# Nanobody edits at the surface of riboflavin kinase

The target, a bacterial riboflavin kinase: MKFSAHVISGTGKGKKLGFPTLNLEMSEVPEIEEGVYSCFARLGKGGIRVPAVMHFGSRPTLGTEPSCEVHILDHKIALPPQYLTVELADKIRDIRDFGTSEKLAEQLGKDTEAARAMLCVSC

The starting nanobody, numbered sequentially along its chain: QVQLVESGGGLVQAEGSLRLSCLVSGDITFFGLMGWYRQAPGKQREFVARIDYYGDPEYADSVRGRFTISKDNSKKTLYLQMGSLQPEDTAVYYCRLGGVLSYWGQGTQVTVSS

Predicted structure:
């Protein structure tokens, strides 16, 4: 499944945990189950296609409203693009409350490694 | 091409046990969310159990404590150990791979007699 959405301002909480995210306009996300997904992202028009992790739903550990957030793997993004094209690959897990931000950050690290494996980044 | 083939179904008496297997074949190396669903005659397909990438399971309330989901990545196989079976568990059981795009097996019949 492939879709495009505008990048919007977020809270910056992922960045504070060491996992900066691009927030997507929720009305442009297709009707899918909430969860954490492996995916590829294309950064704007004609941009490169990079591996990513998409979080769709709330973050109970942080007490946030539902959102769609994309963490790009292995690339630094100086200026957020206006648009992101997402190619969903597979669902890694359901959304969970991890109790603390430290445990959430540990899980985000595991999600990154799961996405690398599922997307065959080193193949 | 990914294929899912269920096996291990059959006729069993109430309070009995069965172990279902789902063999995944085709050009796939890693598995995300996997699960078991069932459909009784005249009913909609319902969730039974799923196991995420990390091996963490989730169960429908109706089977919690009686059924155990597991997987063996090296054998490309998903399992459902069913214990304390009741007539209400009678259904066709389906294996599922994926969260966004779903691969489904053809199903295996489980019949629990009283």
């Amino acid at each position: 499944m492939k879709f495009s959405a505008h990048v919007i301002s977020g809270t910056g909480k992922g960045k504070k945990l060491g996992f900066p995210t691009l927030n997507l306009e929720m009305s442009e996300v297709p009707e899918i189950e909430e969860g954490v997904y492996s995916c590829f992202a294309r950064l704007g028009k004609g941009g490169i296609r990079v591996p990513a992790v998409m979080h769709f739903g709330s973050r109970p550990t942080l007490g946030t409203e539902p959102s769609c957030e994309v963490h790009i793997l292995d690339h630094k993004i100086a200026l957020p693009p206006q648009y992101l094209t997402v190619e969903l690959a597979d669902k890694i897990r359901d959304i969970r409350d991890f109790g603390t931000s430290e445990k959430l950050a540990e899980q985000l690290g595991k999600d990154t490694e799961a996405a690398r494996a599922m997307l065959c980044v080193s193949c | 091409q990914v294929q899912l083939v269920e096996s291990g179904g059959g006729l069993v008496q109430a309070e009995g046990s069965l172990r279902l297997s789902c063999l995944v074949s085709g050009d796939i190396t890693f598995f995300g969310l996997m699960g078991w669903y069932r459909q009784a005659p005249g009913k909609q397909r319902e969730f039974v159990a799923r196991i995420d990438y990390y091996g963490d399971p989730e169960y429908a309330d109706s089977v919690r404590g009686r059924f155990t989901i597991s997987k063996d990545n090296s054998k490309k196989t998903l399992y459902l150990q069913m214990g304390s079976l009741q007539p209400e568990d009678t259904a066709v059981y389906y294996c599922r791979l994926g969260g966004v795009l779903s691969y489904w097996g053809q199903g295996t019949q489980v019949t629990v007699s009283s």

All structures and binding outcomes here were predicted by computation, and none was measured in an experiment.

## The loops along the target's D90–R93 strand

The first variant, G99→F in the binder's CDR3, was expected to help binding. Glycine had offered only a backbone hydrogen bond to target D90. Phenylalanine kept it and rested against target E33 and K91, while binder V100 gained packing with target A89 and D90. The extra buried surface probably explained the gain, and this variant became the parent sequence for further edits.

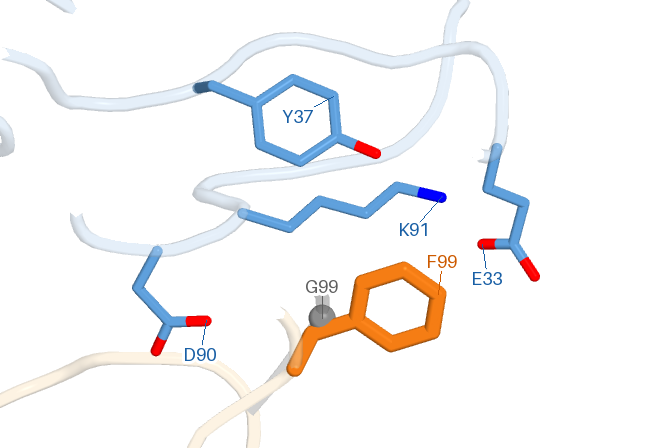
G99→F, with the old side chain in gray, the new one in orange, and target E33, Y37, D90 and K91 in blue. These views use one predicted model apiece and draw its polar contacts as dashes; the description keeps to bonds found in a majority of the models.

Together, T29→S and F31→V in CDR1 were expected to help greatly. Position 29 went from no stable contact to grazing target A117 and M118. Position 31 traded packing against target A117 for light contact with D90 and M118. These small shifts did not explain so large a gain. Both edits entered the parent sequence.

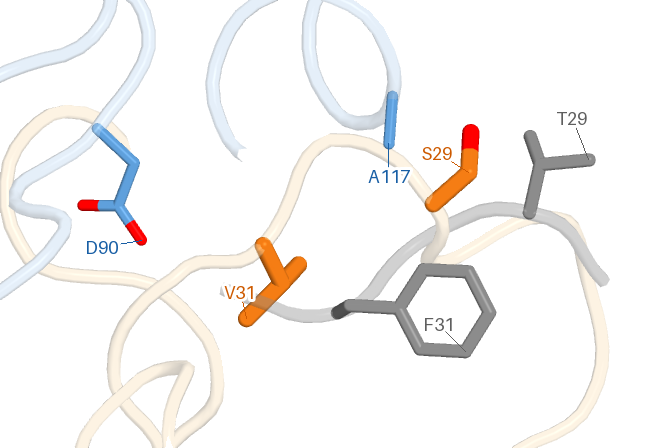
T29→S and F31→V near target D90 and A117, with the old binder superimposed on the new pose.

Pairing G32→A in CDR1 with D52→L in CDR2 was expected to hurt severely. In the parent sequence, G32 hydrogen-bonded through its backbone to target D90, while D52 lay against target R93 and formed a salt bridge with target R96. The variant could not be placed reliably and was dropped. Crowding or the lost charge could have been responsible.

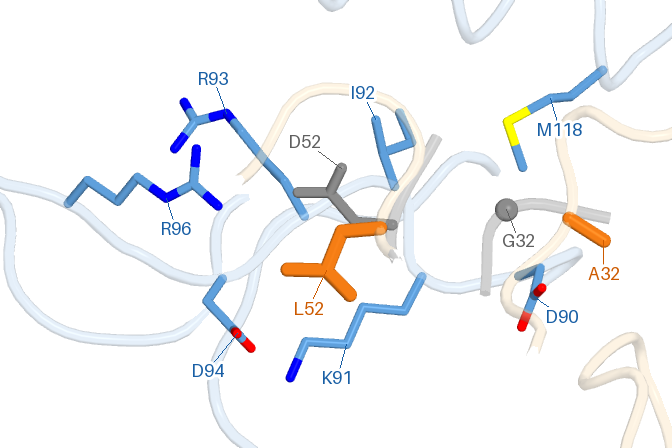
G32→A and D52→L overlaid on the earlier pose, near target D90, R93 and R96.

F30→K in CDR1 was expected to make little difference. Lysine lay against target A117, where phenylalanine had only brushed D90 and M118. Binder F99 gained contact with target Y37, but binder L33 and V100 lost their backbone hydrogen bonds to target D90. Gains and losses may have cancelled, and the parent sequence stayed unchanged.

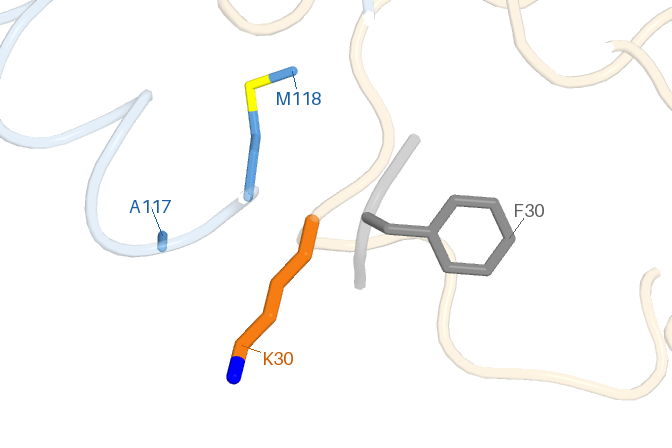
F30→K beside target A117 and M118, with the old binder superimposed on the new pose.

The CDR3 edit V100→P was expected to hurt badly and was not kept. Valine had covered target Y37, L88, A89 and D90, whereas proline touched M1, Y37 and L88. Proline has no backbone NH, and this position's hydrogen bond to target D90 disappeared, as did that of binder L33, which bonded to the target's K91 backbone instead. Since F30→K had lost the same bonds harmlessly, altered packing or proline's rigidity seemed the likelier cause.

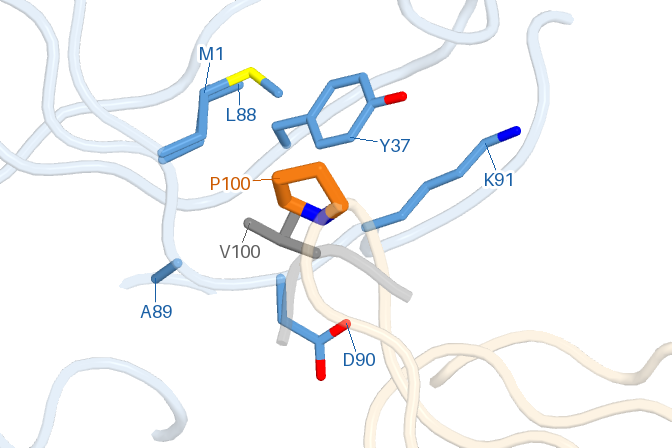
V100→P among target M1, Y37, L88, A89 and D90.

A variant combining L33→Q and F99→I was expected to hurt and was set aside. Both new residues still met target K91, but isoleucine lacked the ring's contact with target E33. Binder R50 also lost its salt bridge to that glutamate. Poorer coverage of E33 was a plausible cost, although the polar glutamine could also have contributed.

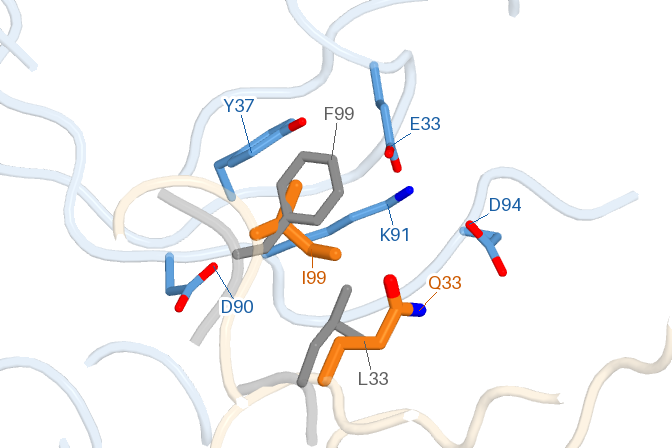
L33→Q and F99→I near target E33, D90 and K91.

On its own, G98→L in CDR3 was expected to hurt greatly. Glycine had just grazed target D90, and with leucine no dependable binding arrangement emerged. The loop probably needed glycine's small size or its backbone freedom, so G98 stayed.

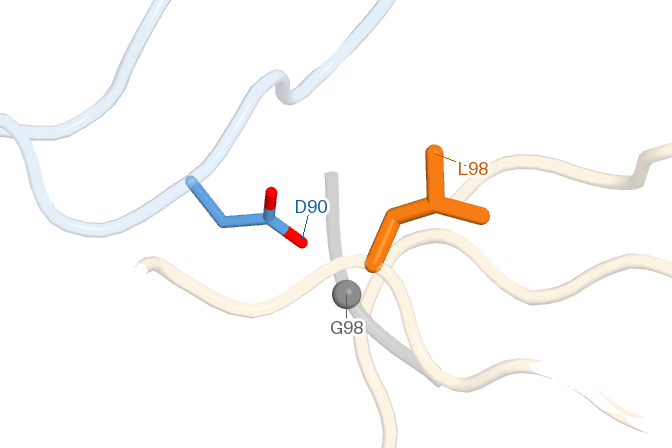
G98→L overlaid on the earlier pose, beside target D90.

## Contacts with the target's helix and neighboring strand

The CDR2 edits Y53→F and Y54→V were together expected to hurt severely. Binder Y53 had paired its backbone with target I92 and nestled against I92, A114 and M118. Binder Y54 had contacted target I92, R93, K110 and A114, hydrogen-bonding to D111 and to the backbone of K110 and D111. Without the hydroxyls and the ring at 54, the variant found no convincing fit and was discarded.

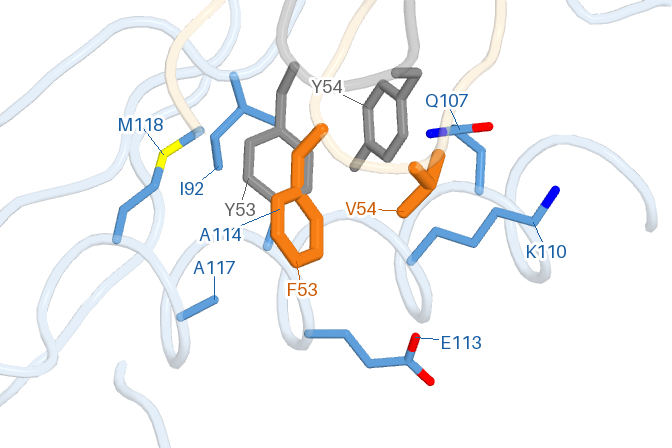
Y53→F and Y54→V with target I92, K110, A114 and M118.

Combining F30→Y with F99→G was expected to hurt greatly, and neither edit was retained. Tyrosine settled against target M118, but glycine gave up the packing on target E33 and the bond to D90, and hardly reached K91. Target E33 formed a salt bridge with the binder's R96 in place of its R50. The result agreed with the earlier benefit of F99, although Y30 may have shared the blame.

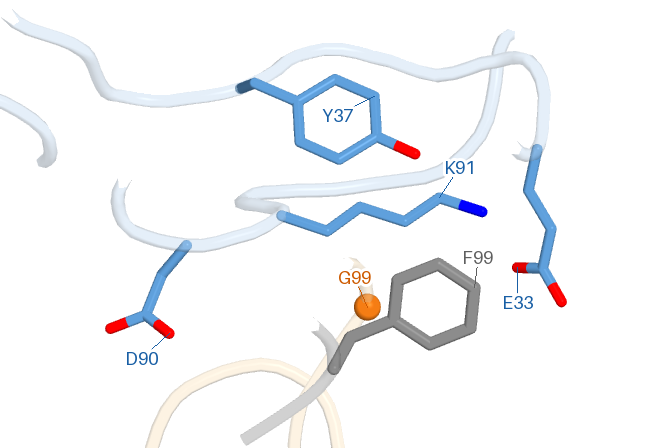
F99→G beside target E33, Y37, D90 and K91.

Made alone, Y53→F was expected to hurt badly. Phenylalanine kept the backbone bond with target I92 and still met A114 and M118, but its packing shifted from I92 to A117. Binder L33 also lost its bond to target D90. The tyrosine hydroxyl had shown no hydrogen bond to the target, so the size of the penalty was hard to explain. Y53 remained.

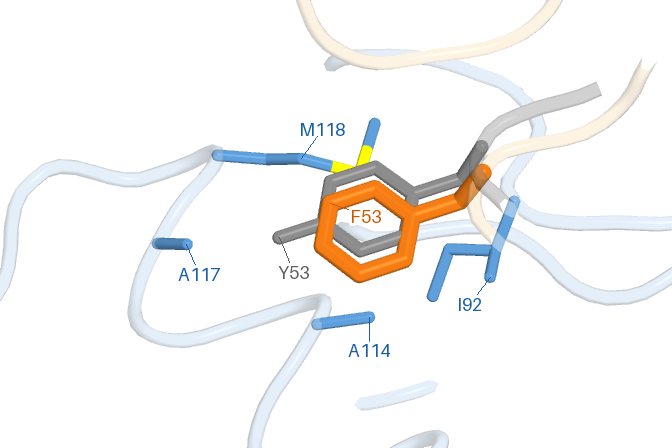
Y53→F among target I92, A114, A117 and M118.

The variant with S29→T and Y53→K was expected to hurt and was not adopted. Threonine brushed target A117 and M118 just as serine had. Lysine preserved the backbone bond to target I92 and the contact with M118, but lost packing against I92 and A114. This variant suffered less than Y53→F, suggesting that hydrophobicity alone did not govern position 53.

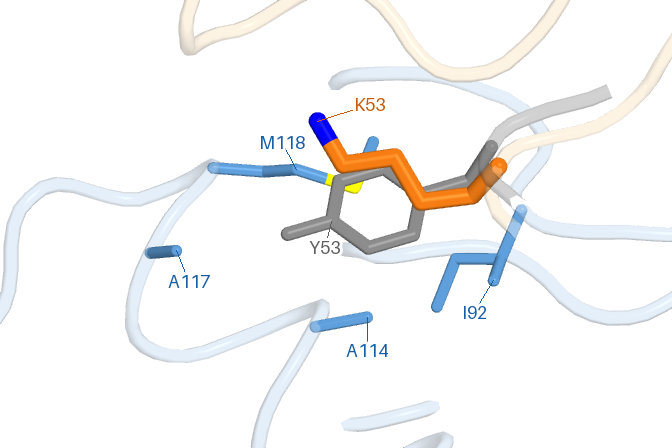
Y53→K among target I92, A114, A117 and M118.

Y54→R was expected to hurt severely. Arginine might in principle have paired with target D111, yet no trustworthy complex emerged. A flexible cation probably could not reproduce tyrosine's packing and hydrogen bonds, especially beside the positive R93 and K110 of the target. The parent sequence kept Y54.

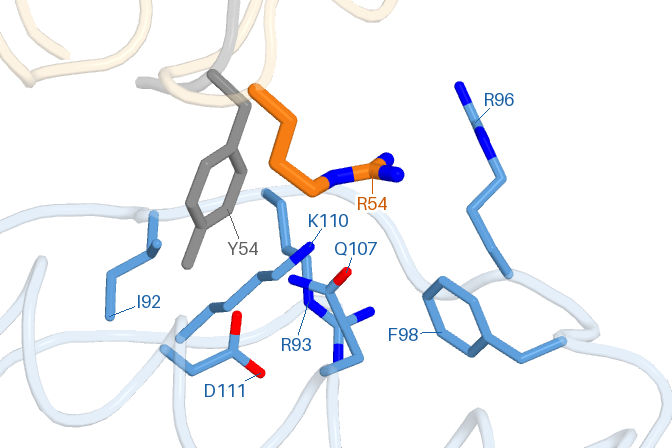
Y54→R near target I92, R93, K110 and D111.

Applied together, G32→Q and Y54→M were expected to hurt greatly and were dropped. Glutamine touched target M118 instead of bonding to D90, and methionine retained only packing against target K110. Binder Y53 lost its backbone pairing with target I92 and turned to Q107, K110 and D111. This suggested a loosened hold on the strand, which either edit could have caused.

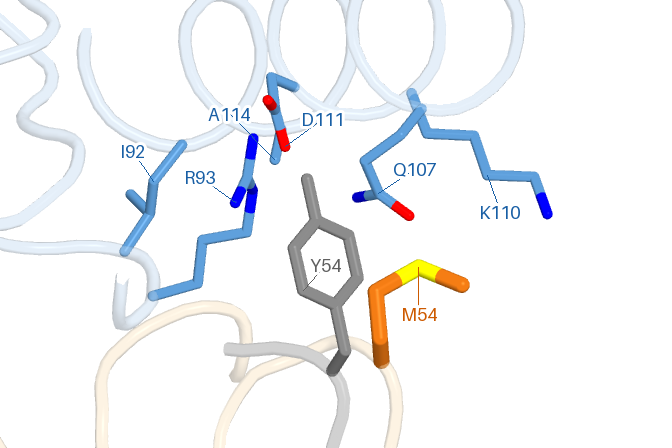
Y54→M near target I92, Q107, K110 and D111.

G32→D by itself was expected to hurt badly. It put a carboxylate where glycine's backbone had bonded to the acidic target D90, and the binder could no longer be positioned with confidence. Repulsion may have contributed, but the variants containing neutral A32 or Q32 had also fared poorly, consistent with little room for any side chain. Glycine stayed.

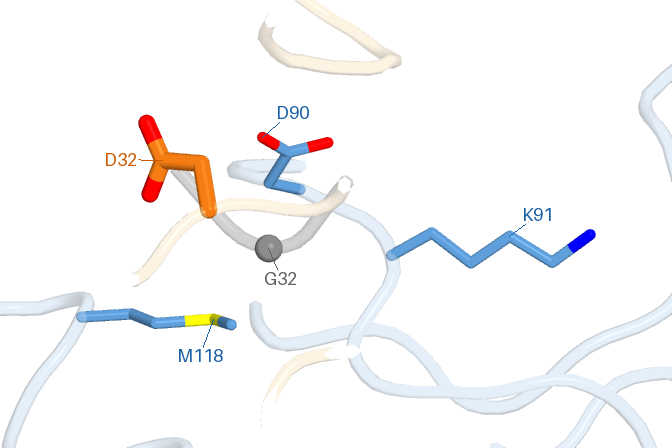
G32→D beside target D90, K91 and M118.

## The charged patch around target E33, D94 and R96

The pair F30→K and E58→R was expected to help. In CDR2, binder E58 had sat near the likewise negative target D94, and arginine turned that repulsion into a salt bridge, despite lying near target K91. K30 again met target A117. Binder Y54 gained a hydrogen bond to target Q107 and binder F99 reached target Y37, while binder D52 lost its bridge to target R96. Because F30→K alone had been neutral, E58→R probably supplied the benefit. Both edits joined the parent sequence.

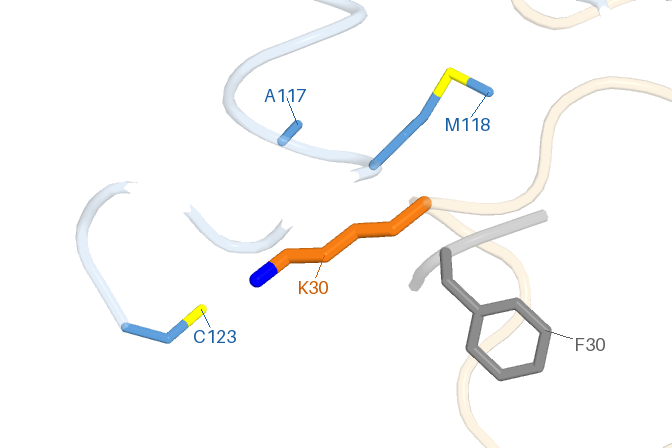
F30→K near target A117, M118 and C123, with the old binder superimposed on the new pose.

D52→N with F99→M was expected to hurt, and the parent sequence was retained. Asparagine lay against target R93 as aspartate had. Methionine kept the contacts with target E33, D90 and K91 but missed Y37, and binder Y53 lost its packing against target I92. A flat ring may have suited position 99 better, though the removal of charge at 52 could also have mattered.

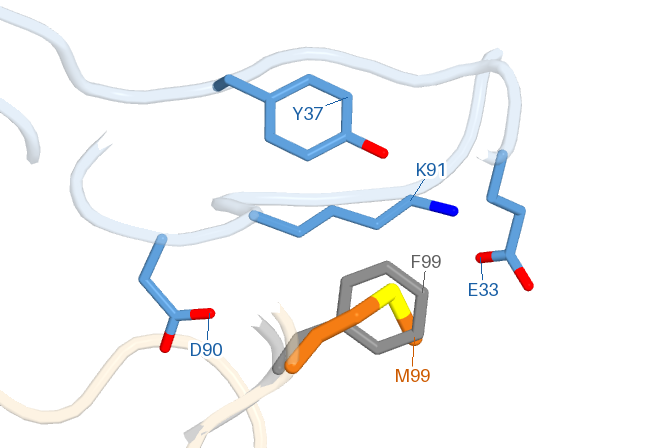
F99→M beside target E33, Y37, D90 and K91.

In CDR2, R50→L plus D56→T was expected to hurt severely. Binder R50 had formed salt bridges with target E33 and D94, and binder D56 with target R96. The variant docked differently, with leucine against target M118 and threonine making no lasting contact. The charge pairs had probably helped orient the nanobody, and neither edit was kept.

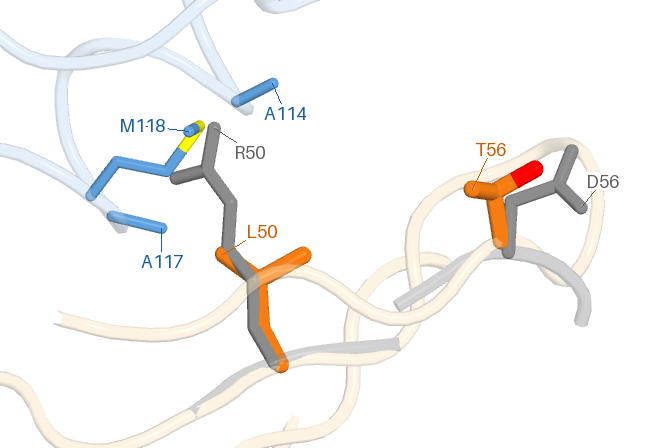
R50→L and D56→T with target A114, A117 and M118, the old binder superimposed on the new pose.

A variant carrying R50→Y and Y53→L was expected to hurt greatly. It removed the charge that had paired with target E33 and D94, along with the ring that had covered target I92, A114 and M118. No reliable complex was predicted, the two effects could not be separated, and the variant was discarded.

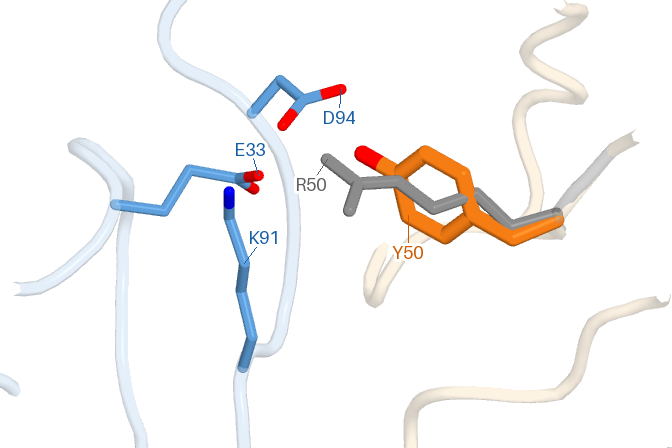
R50→Y overlaid on the earlier pose, near target E33, K91 and D94.

## The interface as a whole

The best design carried T29→S, F30→K, F31→V, E58→R and G99→F. Together these edits were expected to help greatly relative to the start, and the interface was modelled with confidence.

Its sequence: QVQLVESGGGLVQAEGSLRLSCLVSGDISKVGLMGWYRQAPGKQREFVARIDYYGDPRYADSVRGRFTISKDNSKKTLYLQMGSLQPEDTAVYYCRLGFVLSYWGQGTQVTVSS

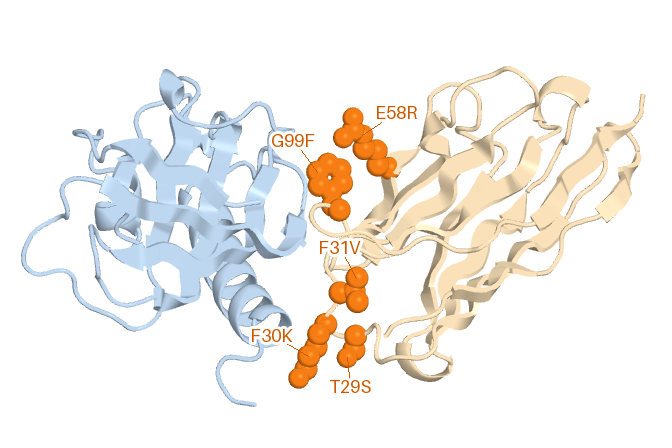
The final complex, with the target in pale blue, the binder in pale orange, and side chains that differ from the start as orange spheres.

The predictions favored a binder that held the target's strand through backbone hydrogen bonds, from binder G32, L33 and F99 to target D90 and from binder Y53 to target I92. Around these bonds they favored tyrosines at 53 and 54 between strand and helix, phenylalanine at 99 over target E33, Y37 and K91, and valine rather than proline at 100. Complementary charges completed the site: binder R50 faced target E33 and D94, binder R58 faced target D94, and binder D56 faced target R96. In CDR1, the smaller S29 and V31 were favored as a pair, while position 30 accepted either phenylalanine or lysine.

The predictions argued against adding side chains at binder G32 or G98, putting proline at 100, removing the charges at 50 and 56 together, or replacing Y53 or Y54, where even the loss of Y53's hydroxyl was expected to hurt.